# Fitting a minibinder to the helices of FliS

Oily side chains gain from being buried, but only where they fit, while polar ones need partners to replace the water they lose. A binder for the flagellar protein FliS from Reticulibacter mediterranei has to meet both demands on a helical surface that mixes hydrophobic, polar and charged groups. All structures and binding effects here are computational inferences rather than observations.

Target sequence: MEDGEHTVVPISQNDVLALRAILQFYGTYLMQNKMPSAKRSADLLMLQVLIFKLSYVSSLPLLVEELELMKAALNIFIAEVKRRVSGSKGRDGVLESSEQLLRYIDESFSV

Starting minibinder, 71 residues: MSKKKRKKLRKALNKLFGKEAHKYSEEEKKEAAKIAYQFSVEEISEILLELIMEIVEGGDGESVFKKEKKQ

Predicted complex (target, then binder):
Amino acid sequence: MEDGEHTVVPISQNDVLALRAILQFYGTYLMQNKMPSAKRSADLLMLQVLIFKLSYVSSLPLLVEELELMKAALNIFIAEVKRRVSGSKGRDGVLESSEQLLRYIDESFSV
Amino acid sequence: MSKKKRKKLRKALNKLFGKEAHKYSEEEKKEAAKIAYQFSVEEISEILLELIMEIVEGGDGESVFKKEKKQ
Repeated sequence: MEDGEHTVVPISQNDVLALRAILQFYGTYLMQNKMPSAKRSADLLMLQVLIFKLSYVSSLPLLVEELELMKAALNIFIAEVKRRVSGSKGRDGVLESSEQLLRYIDESFSV
Repeated sequence: MSKKKRKKLRKALNKLFGKEAHKYSEEEKKEAAKIAYQFSVEEISEILLELIMEIVEGGDGESVFKKEKKQ
């Protein structure tokens, strides 16, 4: 196929709010778990830009790097919930929903 | 972290990332961000995780995260 255009992924406003918080959480993870470096600074800057973009857009024409950052953030969030949050129906529901969102993002760009 | 400080941080982060974040002006959000930056990364991480859990668990709107319920 030719150059693929990004498929616009419909995301509810509630999901946008959750994603912005998850991205910010990922920033705290990087600051806690990675030594200061040029790469860490660049990742943190890209996170801030992405969080800002999500605050003001109703559609998601995202760059590949931004999608990879979202997936990384979701993976870390899932791992940290498993590690830090006591088992419960609520925890299981959050994990299932988050994994569903990862699949949704992957499906939107796997054509 | 003291109960007073935890409440202050929670309130600030809720304005930025909570379900009612859209109700706050940009000026109010900038002030909330300045307040949140007064706290350590560890403190922010703890409260953010709690807030995210509440947002996703308590998706009483049409949350995509919780669309698998059926009647």

In the starting model, binder helix 3 lies along the target, with L48, L49 and I52 around target F25, and M53 and V56 near target V94. Binder helix 1 contributes F17. Every mutation is in the binder, and each mutant is built from and compared with the running best, initially the starting design.

## The middle of the binding face

Problem: What is the expected binding outcome of F17->L/L49->D?

Solution: Probably greatly diminished binding. Binder F17 normally rests against target R20, A21 and Q24, and L49 against target F25, F77, R84 and V85. The mutant cannot be placed reliably. Burying aspartate beside aromatic rings is a plausible cost, though losing the ring at 17 may also matter.

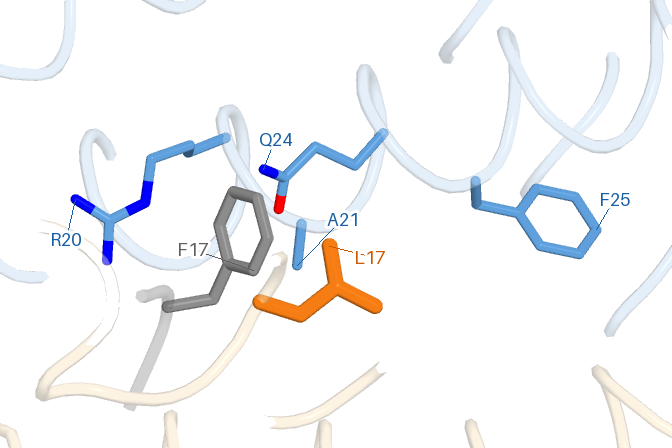
F17->L near target R20, A21, Q24 and F25, with the old side chain gray, the new one orange and target residues blue. These views use one predicted model apiece and draw its polar contacts as dashes; the text goes by what most predictions agree on, which may be fewer bonds.

Problem: Explain how E42->D/L49->W changes binding.

Solution: It is predicted to erode binding severely, and no dependable complex emerges. Binder E42 only grazes target Q32, so suspicion falls on position 49. Tryptophan is hydrophobic, but its double ring may be too large for the space beside target F25 and F77.

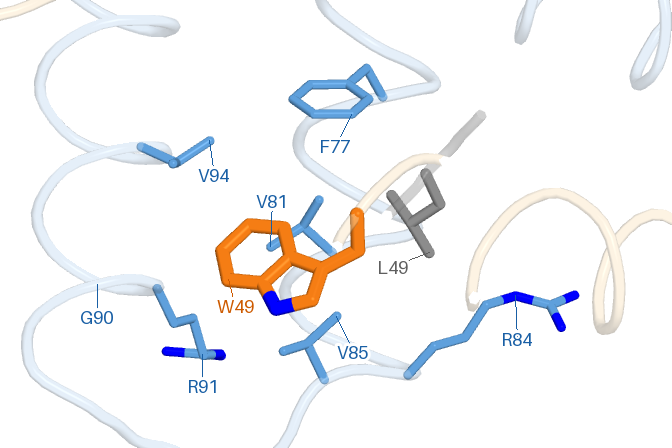
L49->W beside target F77, V81, R84 and V85.

Problem: By your best estimate, does L48->N/E57->R strengthen, weaken or preserve binding?

Solution: It weakens it greatly, by this estimate, leaving the binder's position uncertain. Asparagine replaces a leucine that covers target Q24 and F25 with a shorter, polar group. Arginine reverses the charge of a residue lying against target G90. Either could be responsible.

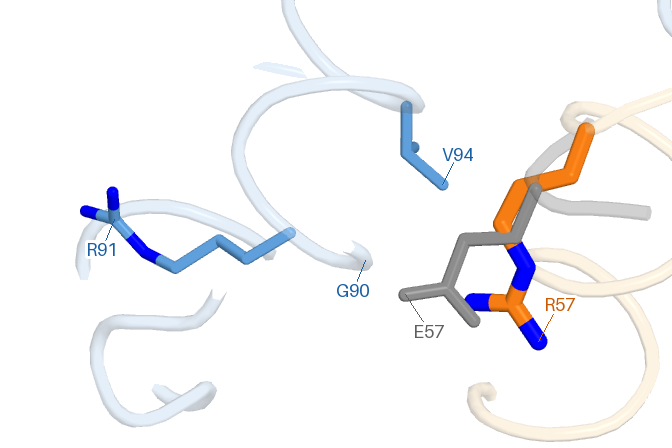
E57->R near target G90, R91 and V94.

## Along helix 3

Problem: Would you expect V56->I/D60->R to destabilise the complex?

Solution: No, the complex is likely stabilised. Binder V56 touches only target V94, whereas isoleucine, one carbon larger, also reaches target A18 and F77. R60, like the aspartate before it, has no lasting partner in this model. Binder I55 gains a backbone hydrogen bond to target N14, while binder F65 lets go of target D15 and A18. Fuller hydrophobic packing is a reasonable explanation, though the mutations are not tested separately. This mutant becomes the running best.

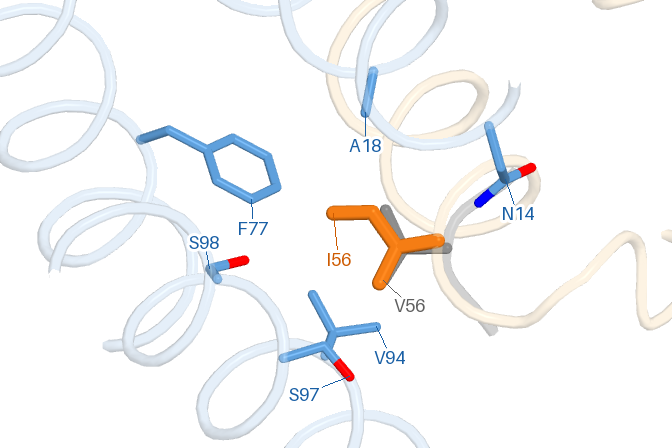
V56->I among target A18, F77, V94 and S97.

Problem: True or false: I52->W/M53->L would cost the binder some of its binding.

Solution: True, a large loss is predicted, with no credible docking. Binder I52 already fits against target A21, I22, F25 and F77, so tryptophan probably crowds the site. Leucine also changes the shape that binder M53 presents to target V85 and V94.

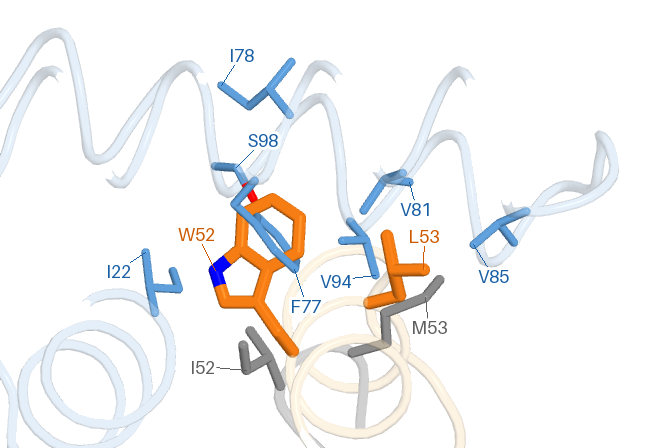
I52->W/M53->L laid onto the earlier design's pose, near target I22, F77, V85 and V94.

Problem: What binding outcome do you expect from L49->F/I56->L?

Solution: Probably little change. Binder F49 keeps target F25, F77 and R84 and adds E80, V81 and V85. L56 keeps the isoleucine's partners and adds target S97. The binder repositions, forming hydrogen bonds to target T28 and N14 and a salt bridge from its R60 to target D15. The extra contacts bring no clear predicted gain, so the running best stays.

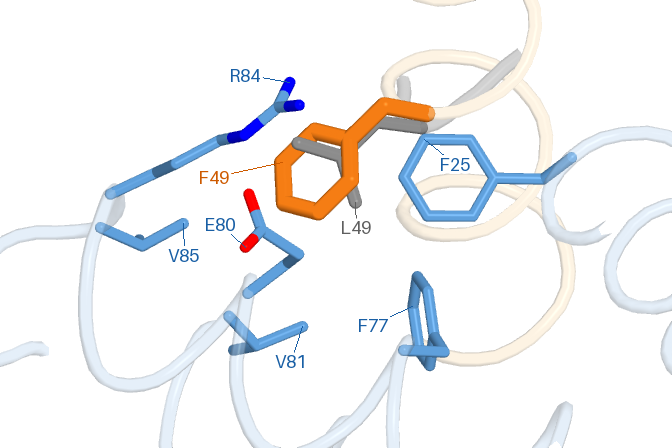
L49->F against target F25, F77, V81 and R84.

Problem: Briefly, how does S45->A/M53->I change binding?

Solution: It is expected to leave binding about as it is. Binder position 45 trades a hydrogen bond to target R84 for nonpolar contact with target F25 and T28. I53 keeps target V94 but loses V85. That hydrogen bond appears dispensable, although the two mutations could offset each other. Neither is carried forward.

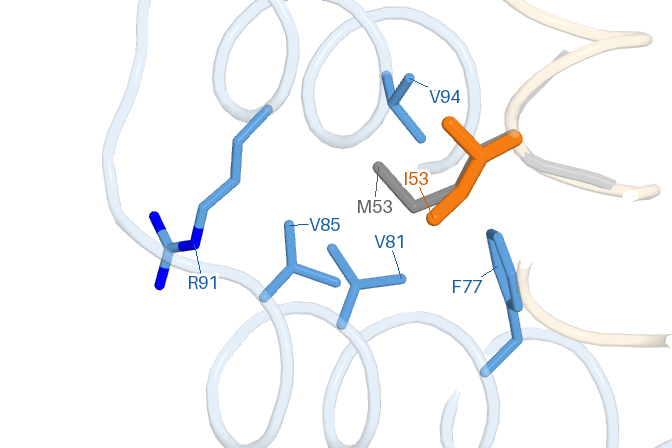
M53->I near target V81, V85 and V94.

## Helices 1 and 3 around target A21 and F25

Problem: Would you estimate that A21->W/L48->A strengthens, weakens or preserves binding?

Solution: It weakens it sharply, by this estimate. In the binder's loop, W21 reaches target R20 and S55, where alanine had no regular contact. But A48 loses target Q24 and scarcely reaches F25. Binder F17 also loses target R20, and the I55 hydrogen bond to target N14 disappears. A new contact at the edge probably cannot repay a gap in the centre, and the tryptophan may itself disturb its neighbours.

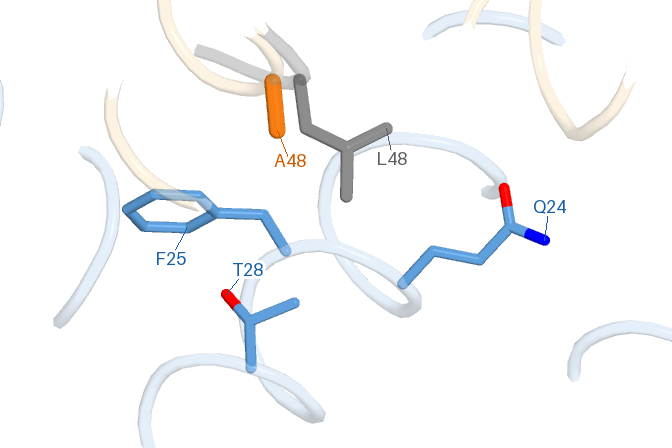
L48->A beside target Q24, F25 and T28.

Problem: Would you expect F17->N/L49->V to destabilise the complex?

Solution: Yes, it is likely destabilised by a wide margin. Binder N17 merely brushes target Q24, giving up the ring's contacts with R20 and A21. V49 retains target F25 but falls short of F77 and R84, and binder I56 loses F77 too. Both replacements seem too small to cover their patches.

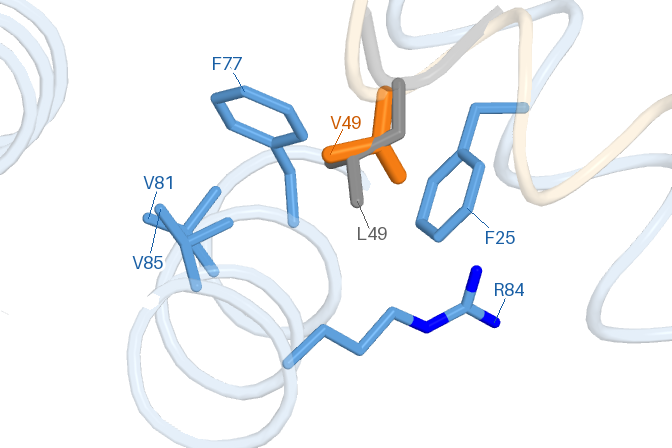
L49->V near target F25, F77 and R84.

Problem: True or false: K4->E/F17->Y would cost the binder some of its binding.

Solution: False; predicted binding is roughly retained. Binder position 4 has no persistent target contact with either charge. Y17 preserves the ring's contacts with target R20, A21 and Q24 and adds a hydrogen bond to Q24. Such a bond may do little more than replace one with water. The running best is unchanged.

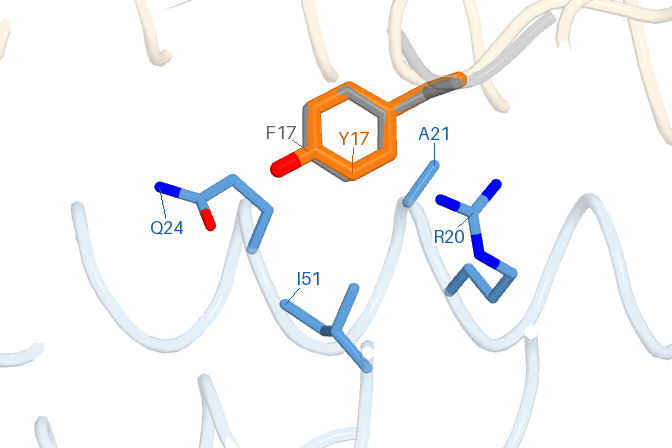
F17->Y against target R20, A21 and Q24.

Problem: What is the expected binding outcome of L16->A/I52->F?

Solution: Probably much diminished binding, with no trustworthy arrangement of the two proteins. Binder L16 has only a glancing contact with target R20, though it could help hold the binder's own fold. Phenylalanine at 52 probably overfills the space bounded by target A21, I22, F25 and F77.

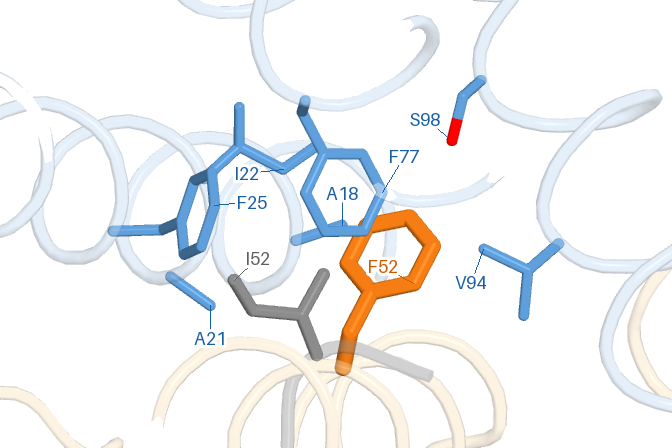
I52->F among target A21, I22, F25 and F77.

Problem: What does S45->L/I52->H do to binding?

Solution: It is predicted to erode binding heavily, and the model cannot settle on a complex. Leucine adds bulk at binder position 45 and cannot make serine's hydrogen bond to target R84. Histidine brings another ring to position 52, this time a polar one in hydrophobic surroundings.

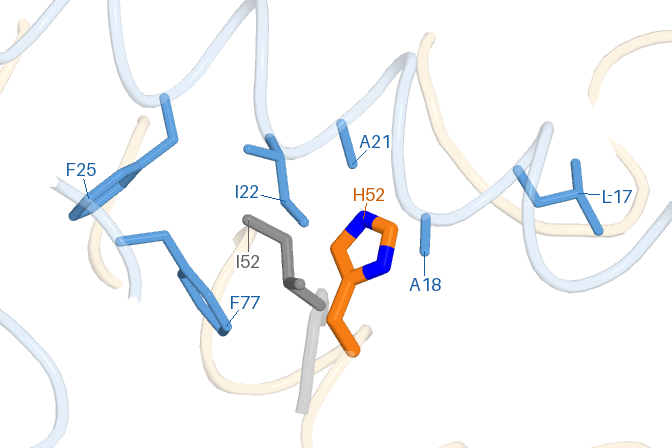
S45->L/I52->H is represented by H52, laid onto the earlier design's pose near target A21, I22, F25 and F77.

## The loop after helix 1 and the face of helix 3

Problem: What is your best estimate for G18->F/E46->Q: stronger, weaker or preserved binding?

Solution: Much weaker, by this estimate. Binder G18 just skims target L17, while F18 settles against target A21. Its neighbour, binder F17, loses both A21 and R20, and the I55 hydrogen bond to target N14 goes. The new ring may displace the old one, or the loop may need glycine's flexibility. Binder position 46 stays in marginal contact with target R84, though it loses its complementary charge.

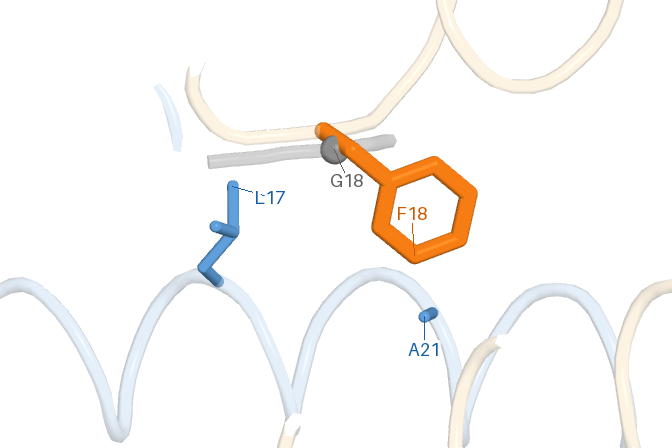
G18->F near target L17 and A21.

Problem: Would you expect S45->Y/I55->W to destabilise the complex?

Solution: Yes, it is likely strongly destabilised. Binder Y45 spreads over target F25, T28, Y29, Q32, E80 and R84, hydrogen bonding to E80. W55 meets target A21 but gives up L17, A18 and the backbone bond to N14. The binder moves, gaining some contacts, including target R91 and L101, while its F17 loses target R20 and its E57 loses target V94. The large rings probably lever the helix out of a better fit.

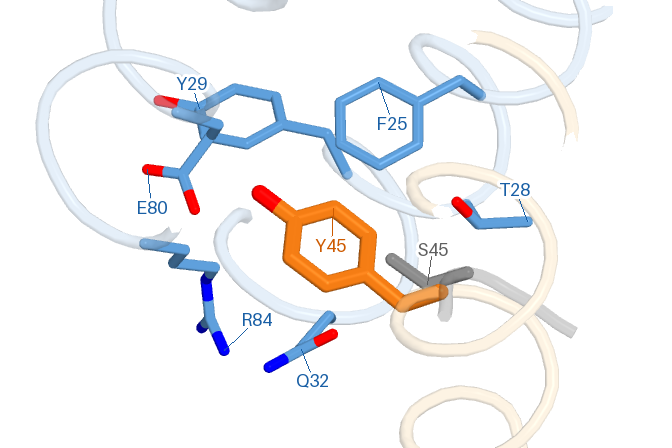
S45->Y among target F25, T28, Y29, Q32, E80 and R84.

Problem: True or false: F17->V/I56->M would cost the binder some of its binding.

Solution: True, the computed loss is large. Binder V17 holds target A21 but loses R20 and Q24. M56 keeps target A18, F77 and V94 and extends to S97 and S98. The missing ring is the more visible defect, although methionine's greater flexibility could also carry a cost.

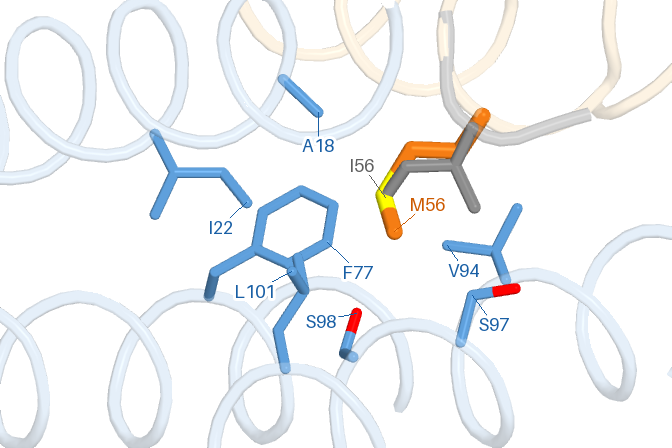
I56->M near target A18, F77, V94, S97 and S98.

Problem: What is the expected binding outcome of H22->L/I52->A?

Solution: Probably improved binding. In the binder's loop, H22 has no stable partner, whereas L22 lies against target L17, R20 and S55. A52 retains only target F77, giving up A21, I22 and F25. Binder S45 now hydrogen bonds to target T28 and Q32, and M53 reaches target F77, though E57 loses target V94. Leucine may supply a new anchor while alanine lets the helix settle differently, but neither can be credited alone. This mutant becomes the running best.

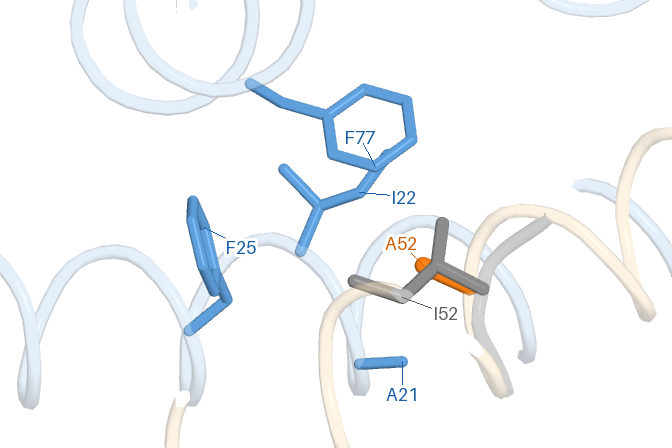
I52->A beside target A21, I22, F25 and F77.

## The whole interface

The best design overall carries H22->L/I52->A/V56->I/D60->R and is predicted to bind far better than the start.

Final sequence: MSKKKRKKLRKALNKLFGKEALKYSEEEKKEAAKIAYQFSVEEISEILLELAMEIIEGGRGESVFKKEKKQ

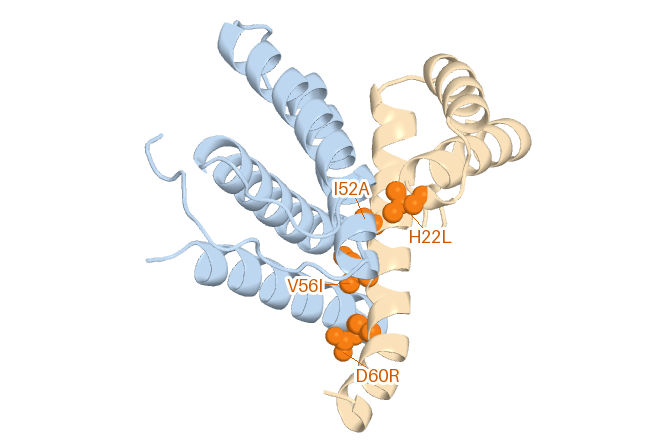
The final complex, with the target pale blue, the binder pale orange and side chains that differ from the start as orange spheres.

In this confidently modelled complex, binder R60 has found partners: a salt bridge to target E96 and hydrogen bonds to target S97 and the backbone of G93.

Because the mutations come in pairs, preferences at single positions remain inferences. The predictions favor a hydrophobic stripe on binder helix 3, sized to fit around target F25, F77 and V94. That means leucine at 48, leucine or phenylalanine at 49, methionine or isoleucine at 53, and isoleucine or leucine at 56. Position 52 suits alanine, at least alongside L22, and position 45 suits a small residue such as serine or alanine.

Beside this stripe, the predictions favor phenylalanine or tyrosine at binder position 17, over target R20, A21 and Q24, and leucine at 22, against target L17, R20 and S55. Binder G18 and I55 are best left in place, and arginine at 60 complements target E96.

They disfavor rings at 52, bulk at 18, 45 or 55, tryptophan at 49, and small or polar replacements at 17, 48 or 49. On this surface, predicted binding seems to depend more on how well side chains fit than on how many contacts they make.